# Fitting a nanobody to a helical face of an A/B barrel protein

A surface that mixes exposed hydrocarbon with charge asks two things of a binder: cover the nonpolar groups closely, and leave the charged ones with water or a partner. The site on this stress-response A/B barrel domain-containing protein from Rhodobacterales is such a surface, largely helical, with alanines and larger hydrophobic residues lying among arginines and glutamates.

Target sequence: MLRHIVLISFKAEATAAQRDAWRVAVTDMCETSSEVLSFTLGDNIGRGPNHQDSALVADFRDVAAFRRYIASAAHLEYVENHARHVVETIAAIQHEH

Starting nanobody sequence: EVQLVESGGGLVQPGGSLTLSCAASGSIDNDYVVAWYRQAPGKKRELVAGIIGTTITHYMDSVKGRFTISRDNAKNSVYLQMNSLRAEDTAVYYCAAREIYEPTYDYYWGQGTLVTVSS

All structures and changes in binding described here come from computation, not measurement. Numbering runs sequentially along each chain, without an antibody scheme. Every mutation is in the binder, and each trial is compared with the parent sequence, the best design up to that point.

## Trial 1

The mutations are D to I at position 31 in CDR1 and Y to K at position 107 in CDR3. D31 forms a salt bridge with target R67, while Y107 lies against target E80 and hydrogen-bonds to it. Predicted binding deteriorates sharply, and the parent sequence stays. The variant has no reliable pose. Losing both polar interactions may be responsible, but their shares cannot be separated.

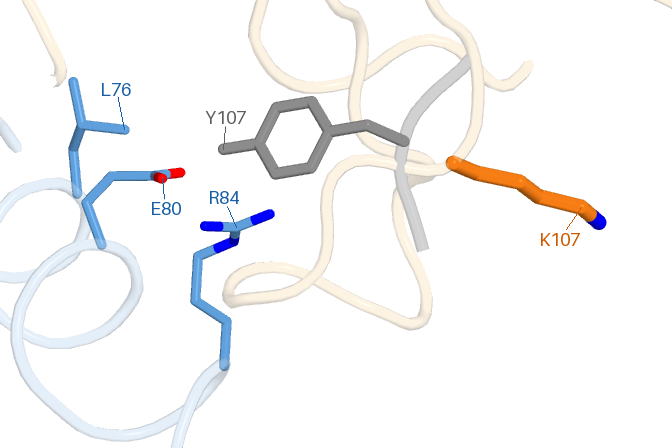
Y to K at position 107, overlaid on the parent's pose, with the old side chain gray, the new one orange and target L76, E80 and R84 blue. These views use one predicted model apiece and draw its polar contacts as dashes; a bond that most other predictions lack is treated as absent in the text.

## Trial 2

CDR3 takes I to F at position 100 and T to V at position 104. I100 rests on target I70, and T104 has no consistent contact. The pair produces looser predicted binding and is dropped. The modelled placement is uncertain. A ring may fit poorly beside I70, although the valine could also contribute.

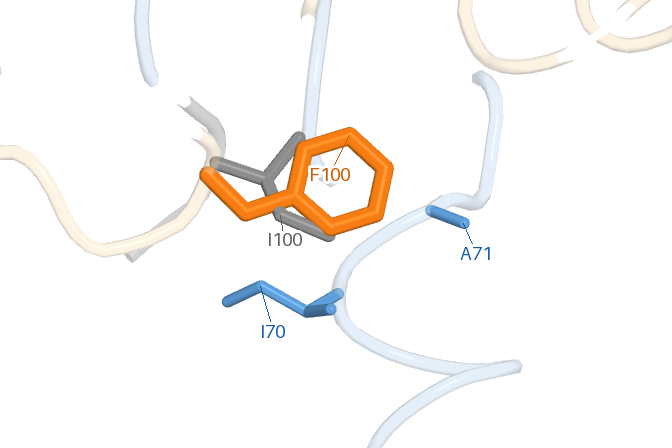
I to F at position 100, beside target I70 and A71.

## Trial 3

The mutation is I to Y at position 52, a CDR2 residue touching target A71. Interaction with the target is predicted to be disfavoured, so isoleucine stays. No dependable pose emerges, leaving only the inference that tyrosine is too bulky for this spot on the helix.

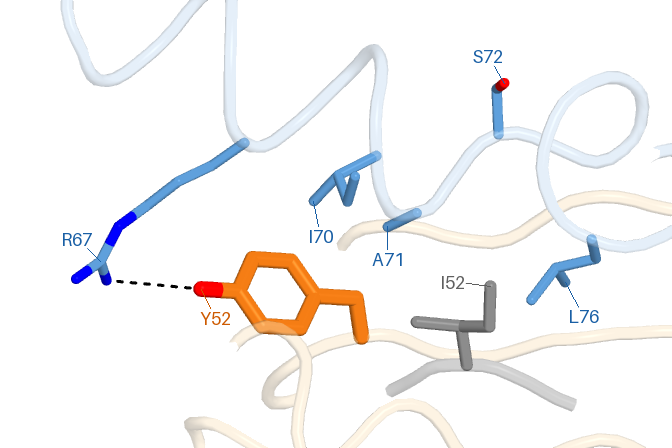
I to Y at position 52, with target R67, I70, A71, S72 and L76.

## Trial 4

D to Q at position 31 accompanies Y to L at position 105. D31 pairs with target R67, and Y105 in CDR3 spreads across target V79, A83, R84, V87 and I90. The variant is expected to bind less tightly and is set aside. Its pose is unresolved. Glutamine lacks the charge and leucine offers less surface, so either could account for the loss.

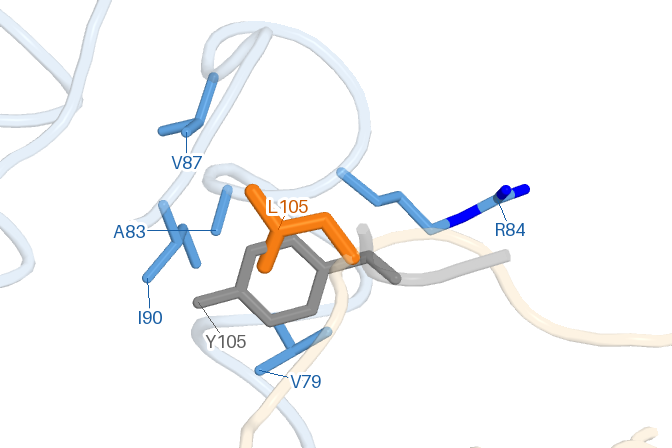
Y to L at position 105, among target V79, A83, R84, V87 and I90.

## Trial 5

The mutation is Y to K at position 101 in CDR3. The tyrosine contacts target F66, R67 and I70 and hydrogen-bonds to R67. Computed engagement is reduced, and the parent sequence stands. The variant cannot be placed with confidence, but a positive charge near R67 is plausibly a poor substitute for aromatic packing.

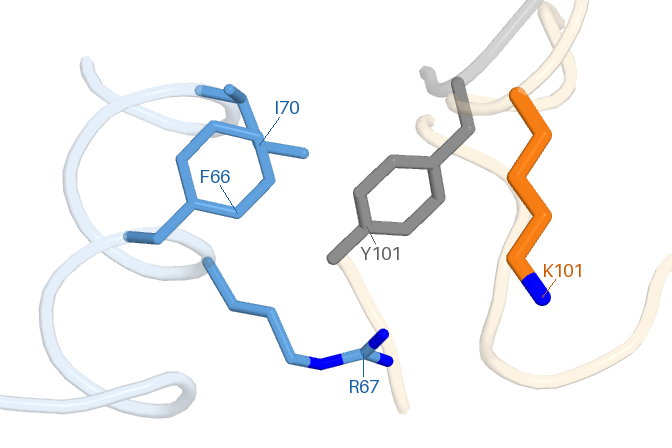
Y to K at position 101, near target F66, R67 and I70.

## Trial 6

I to Y at position 52 is combined with R to L at position 98 in CDR3. I52 meets target A71, whereas R98 only grazes target L76, V79 and E80. Predicted binding deteriorates, and neither mutation is kept. There is no trustworthy pose to inspect. The tyrosine is unfavourable alone, and L98 evidently does not rescue it.

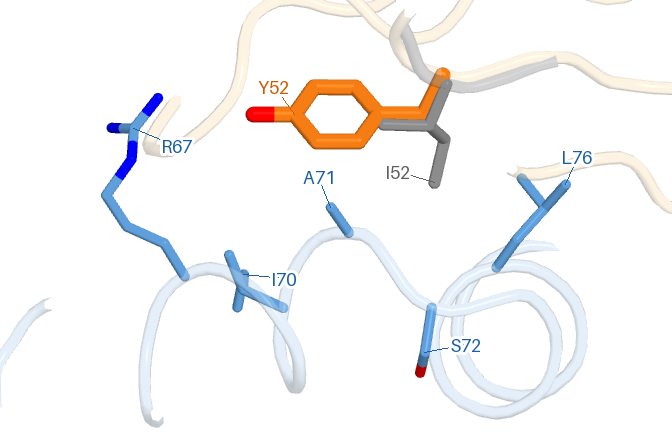
I to Y at position 52, overlaid on the parent's pose, with target R67, I70, A71, S72 and L76.

## Trial 7

The mutation is H to V at position 58 in CDR2, where histidine lies against target E77. It produces tighter predicted binding, and the variant becomes the parent sequence.

V58 sits on target S72 and A73. Elsewhere, binder Y37 gains packing against target E80 and binder Y107 against target V79, while binder R45 approaches the like charge of target R84. A compact side chain probably lets CDR2 settle against these small residues, adjusting the wider interface.

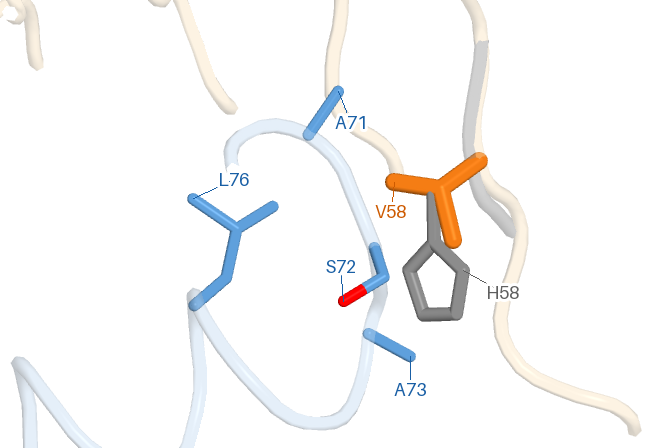
H to V at position 58, with the old binder overlaid on the new pose, beside target A71, S72, A73 and L76.

## Trial 8

The mutation is P to L at position 103 in CDR3, whose backbone hydrogen-bonds to that of target I90. The modelled interaction is disfavoured, so proline stays. Leucine keeps the same bond, and the contacts do not explain the loss.

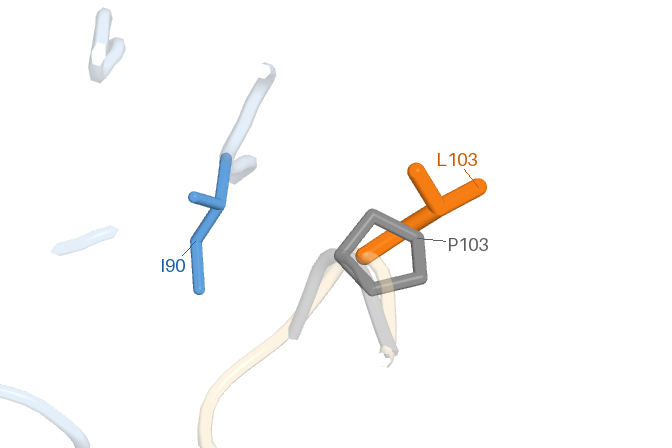
P to L at position 103, next to target I90.

## Trial 9

V to Y at position 58 replaces the side chain resting on target S72 and A73. The variant is expected to bind less tightly and is not kept. Y58 contacts target A73 and L76, and the backbone bond between binder P103 and target I90 disappears. The larger residue may nudge the nanobody enough to disturb CDR3.

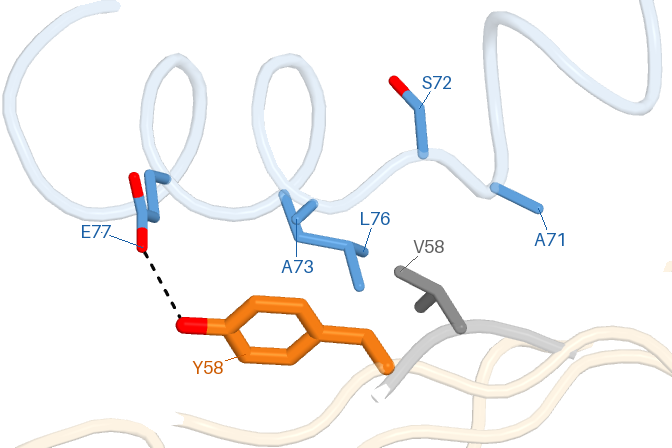
V to Y at position 58, with target A71, S72, A73, L76 and E77.

## Trial 10

The mutation is I to Y at position 100, where isoleucine touches target I70. Predicted engagement is reduced, and the parent sequence stays. Y100 retains I70, reaches target F66 and hydrogen-bonds to target R67. These additions do not explain the result, though accommodating the ring may cost more than they return.

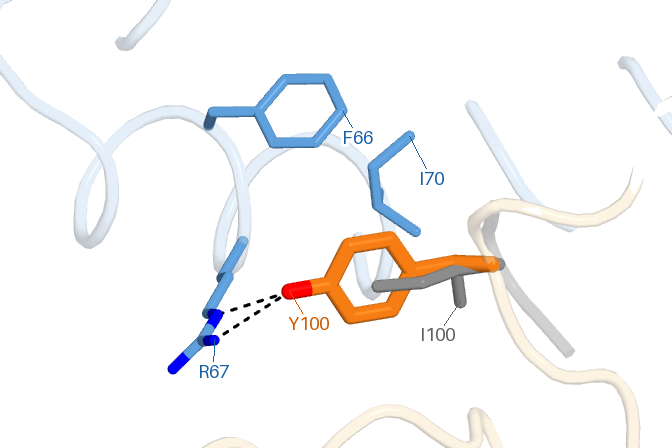
I to Y at position 100, near target F66, R67 and I70.

## Trial 11

I to W at position 100 alters the same contact with target I70. Computed binding deteriorates, and isoleucine is retained. W100 still meets I70, but binder N30 loses its backbone hydrogen bond to target R67, and binder Y101 leaves target F66. Binder R45 also moves away from target R84. The indole seems to disrupt its neighbours, outweighing any relief of charge repulsion.

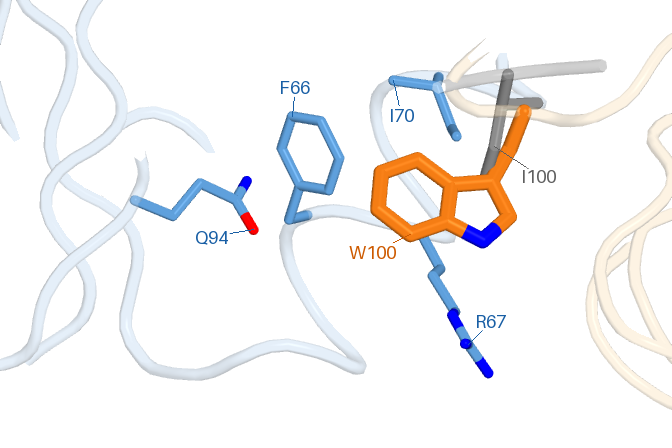
I to W at position 100, with target F66, R67, I70 and Q94.

## Trial 12

I to Y at position 52 is now made in the V58 background, where I52 touches target I70 and A71. It produces looser predicted binding and is dropped.

Y52 keeps only A71, and the pose shifts. Binder Y37 trades packing for a hydrogen bond with target E80, while binder L47 and I56 gain contact with target E80 and A71, respectively. Binder N30 loses its bond to target R67, and binder R45 parts from target R84. The ring probably forces a less suitable seating.

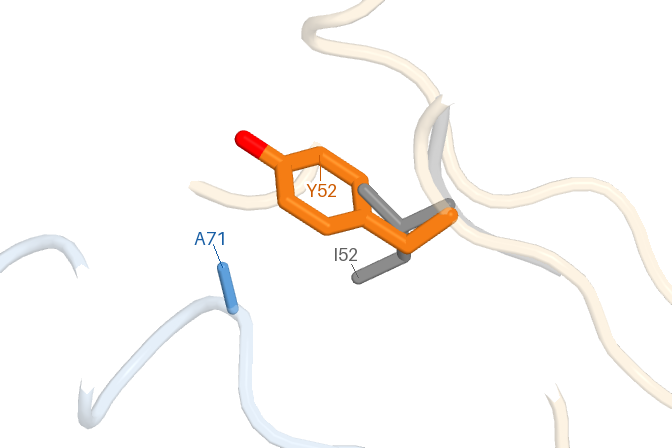
I to Y at position 52, with the old binder overlaid on the new pose, beside target A71.

## Trial 13

I to L at position 52 again replaces the side chain on target I70 and A71. Interaction is predicted to be strongly favoured, and this variant becomes the parent sequence.

L52 lies against target R67 and A71, while binder V58 gives up target S72. Leucine and isoleucine are the same size, so shape is the likely cause. Branching one carbon farther from the backbone may fit the surface between R67 and A71 more comfortably.

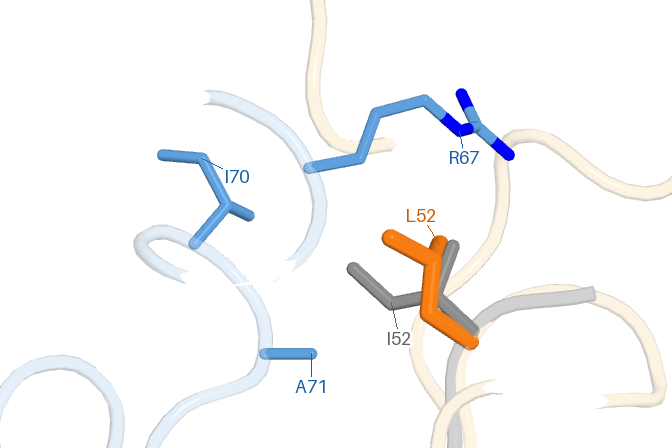
I to L at position 52, with target R67, I70 and A71.

## Trial 14

CDR3 takes E to S at position 102 and Y to F at position 107. E102 only brushes target I90, and Y107 rests on target V79. The variant is expected to bind more tightly, and both mutations enter the parent sequence.

Each new residue keeps its predecessor's contact, while binder Y105 loses packing against target R84 and binder W109 against target E80. The contacts offer no clear explanation. Removing a charge or a hydroxyl near nonpolar surface could help, but neither mutation can be credited alone.

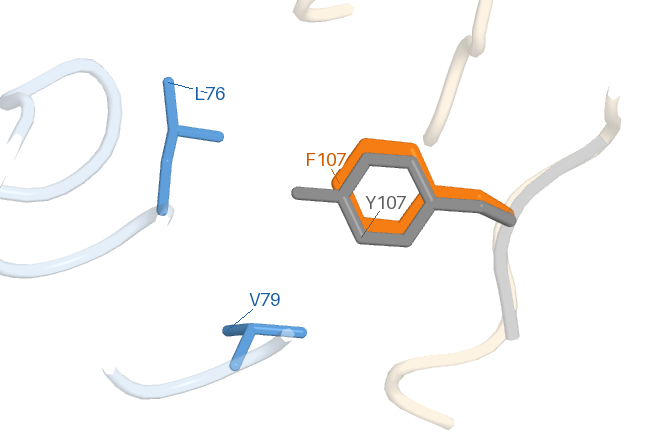
Y to F at position 107, beside target L76 and V79.

## Trial 15

V to T at position 58 comes with P to S at position 103. V58 touches target A73, and P103 shares a backbone hydrogen bond with target I90. Predicted binding holds about steady, and the parent sequence stays. T58 hydrogen-bonds to the A73 backbone, and S103 preserves the bond to I90. Both small replacements appear tolerated, although opposing effects could cancel.

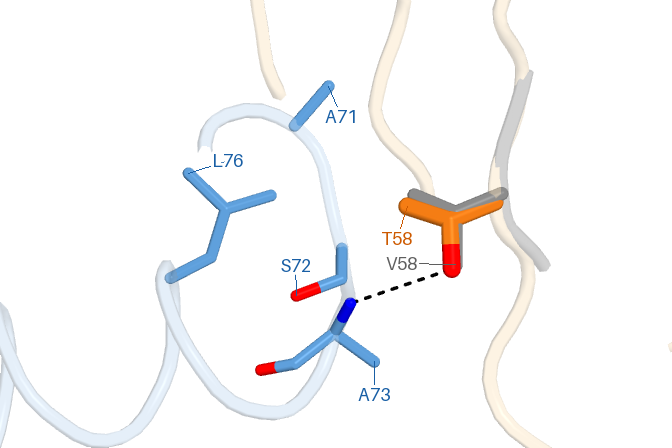
V to T at position 58, near target A71, S72, A73 and L76.

## Trial 16

The mutations are L to I at position 52 and Y to F at position 101. L52 contacts target R67 and A71, and Y101 contacts target F66. Computed engagement is greatly reduced, and both are discarded.

I52 has the same partners as leucine, but F101 only skims target F66 and Q94, and binder I100 loses target R67. Trial 13 suggests that the reversal at position 52 is costly in itself, so the value of the tyrosine hydroxyl remains unclear.

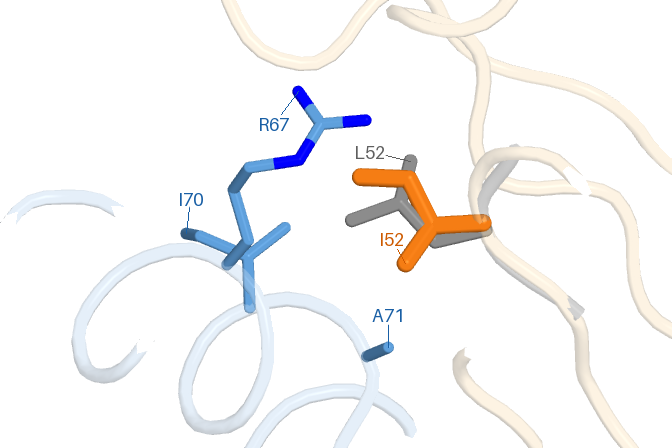
L to I at position 52, with target R67, I70 and A71.

## Trial 17

The mutation is L to F at position 52, where leucine meets target R67 and A71. Predicted binding deteriorates sharply, so leucine stays.

F52 touches both residues, and binder Y105 regains target R84. However, binder K44 loses its hydrogen bond to target N81, and binder I100 and Y101 separate from target R67 and F66, respectively. As with tyrosine, a ring here seems to fit only at the expense of other contacts.

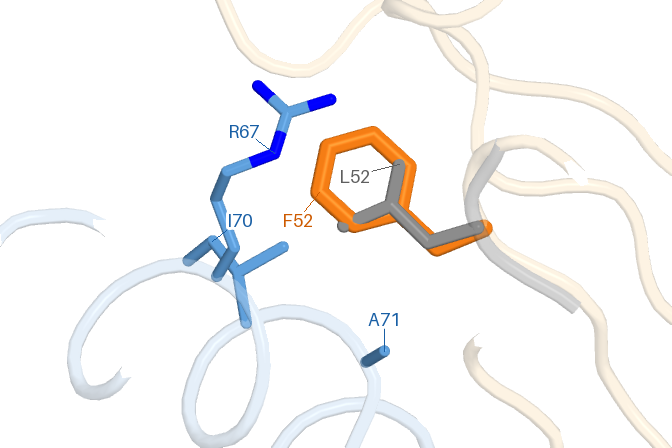
L to F at position 52, beside target R67, I70 and A71.

## Trial 18

Y to I at position 101 is paired with F to I at position 107. The two rings rest on target F66 and V79, respectively. The pair produces looser predicted binding and is not kept.

I101 makes no lasting contact, whereas I107 reaches target V79 and R84. Binder R98, Y105 and W109 gain packing in that region, but binder K44 loses target N81 and binder I100 loses target R67. Uncovering F66 may outweigh the gains, though the two mutations are not tested separately.

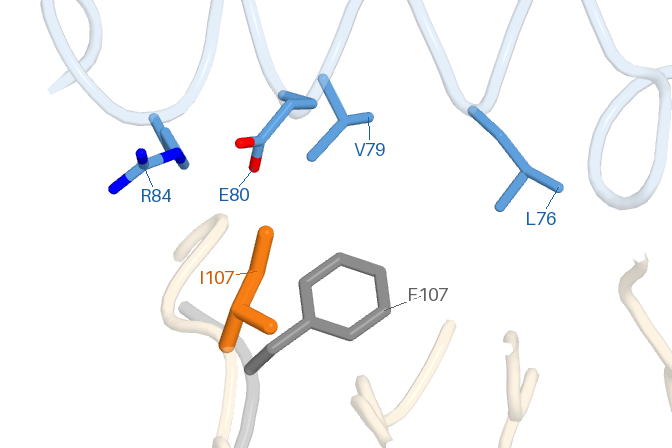
F to I at position 107, with target L76, V79, E80 and R84.

## What this target wants from a binder

The best design is that of trial 14, with predicted binding far better than the start. It carries I to L at position 52, H to V at position 58, E to S at position 102 and Y to F at position 107.

Final sequence: EVQLVESGGGLVQPGGSLTLSCAASGSIDNDYVVAWYRQAPGKKRELVAGILGTTITVYMDSVKGRFTISRDNAKNSVYLQMNSLRAEDTAVYYCAAREIYSPTYDFYWGQGTLVTVSS

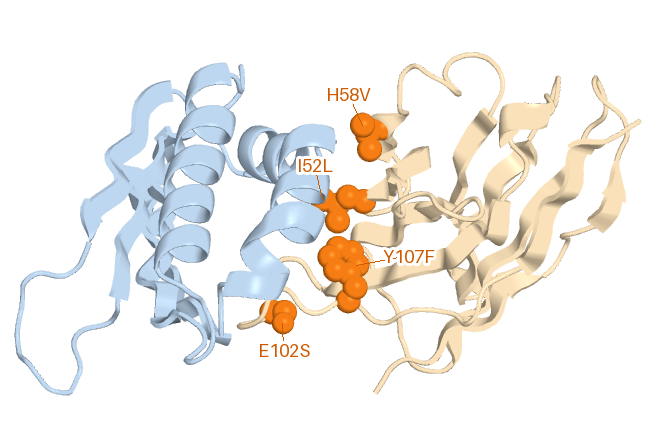
The whole final complex, with the target pale blue, the binder pale orange and the side chains that differ from the start as orange spheres.

In CDR2, the predictions favour closely fitted, nonaromatic side chains. Position 52 shows the strongest preference, with leucine against target R67 and A71 ahead of isoleucine and either ring tried. Position 58 suits a compact residue over target A73, valine or possibly threonine.

In CDR3, they favour isoleucine at 100 against target R67 and I70, tyrosine at 101 against target F66, and proline or perhaps serine at 103, where the backbone bonds to target I90. Binder Y105 covers target V79, A83, V87 and I90, with binder F107 also on V79. Support for these last two rings, and for serine at 102, comes only from paired mutations.

Polar contacts complete the modelled interface. Binder N30 and D31 engage target R67, while framework K44 and R45 engage target N81 and E80, respectively, although their individual contributions are untested.

The predictions argue against aromatic residues at 52, 58 and 100, lysine at 101 and leucine at 103. On this surface they favour a side chain that fits without displacing its neighbours, even when a larger one would touch more of the target.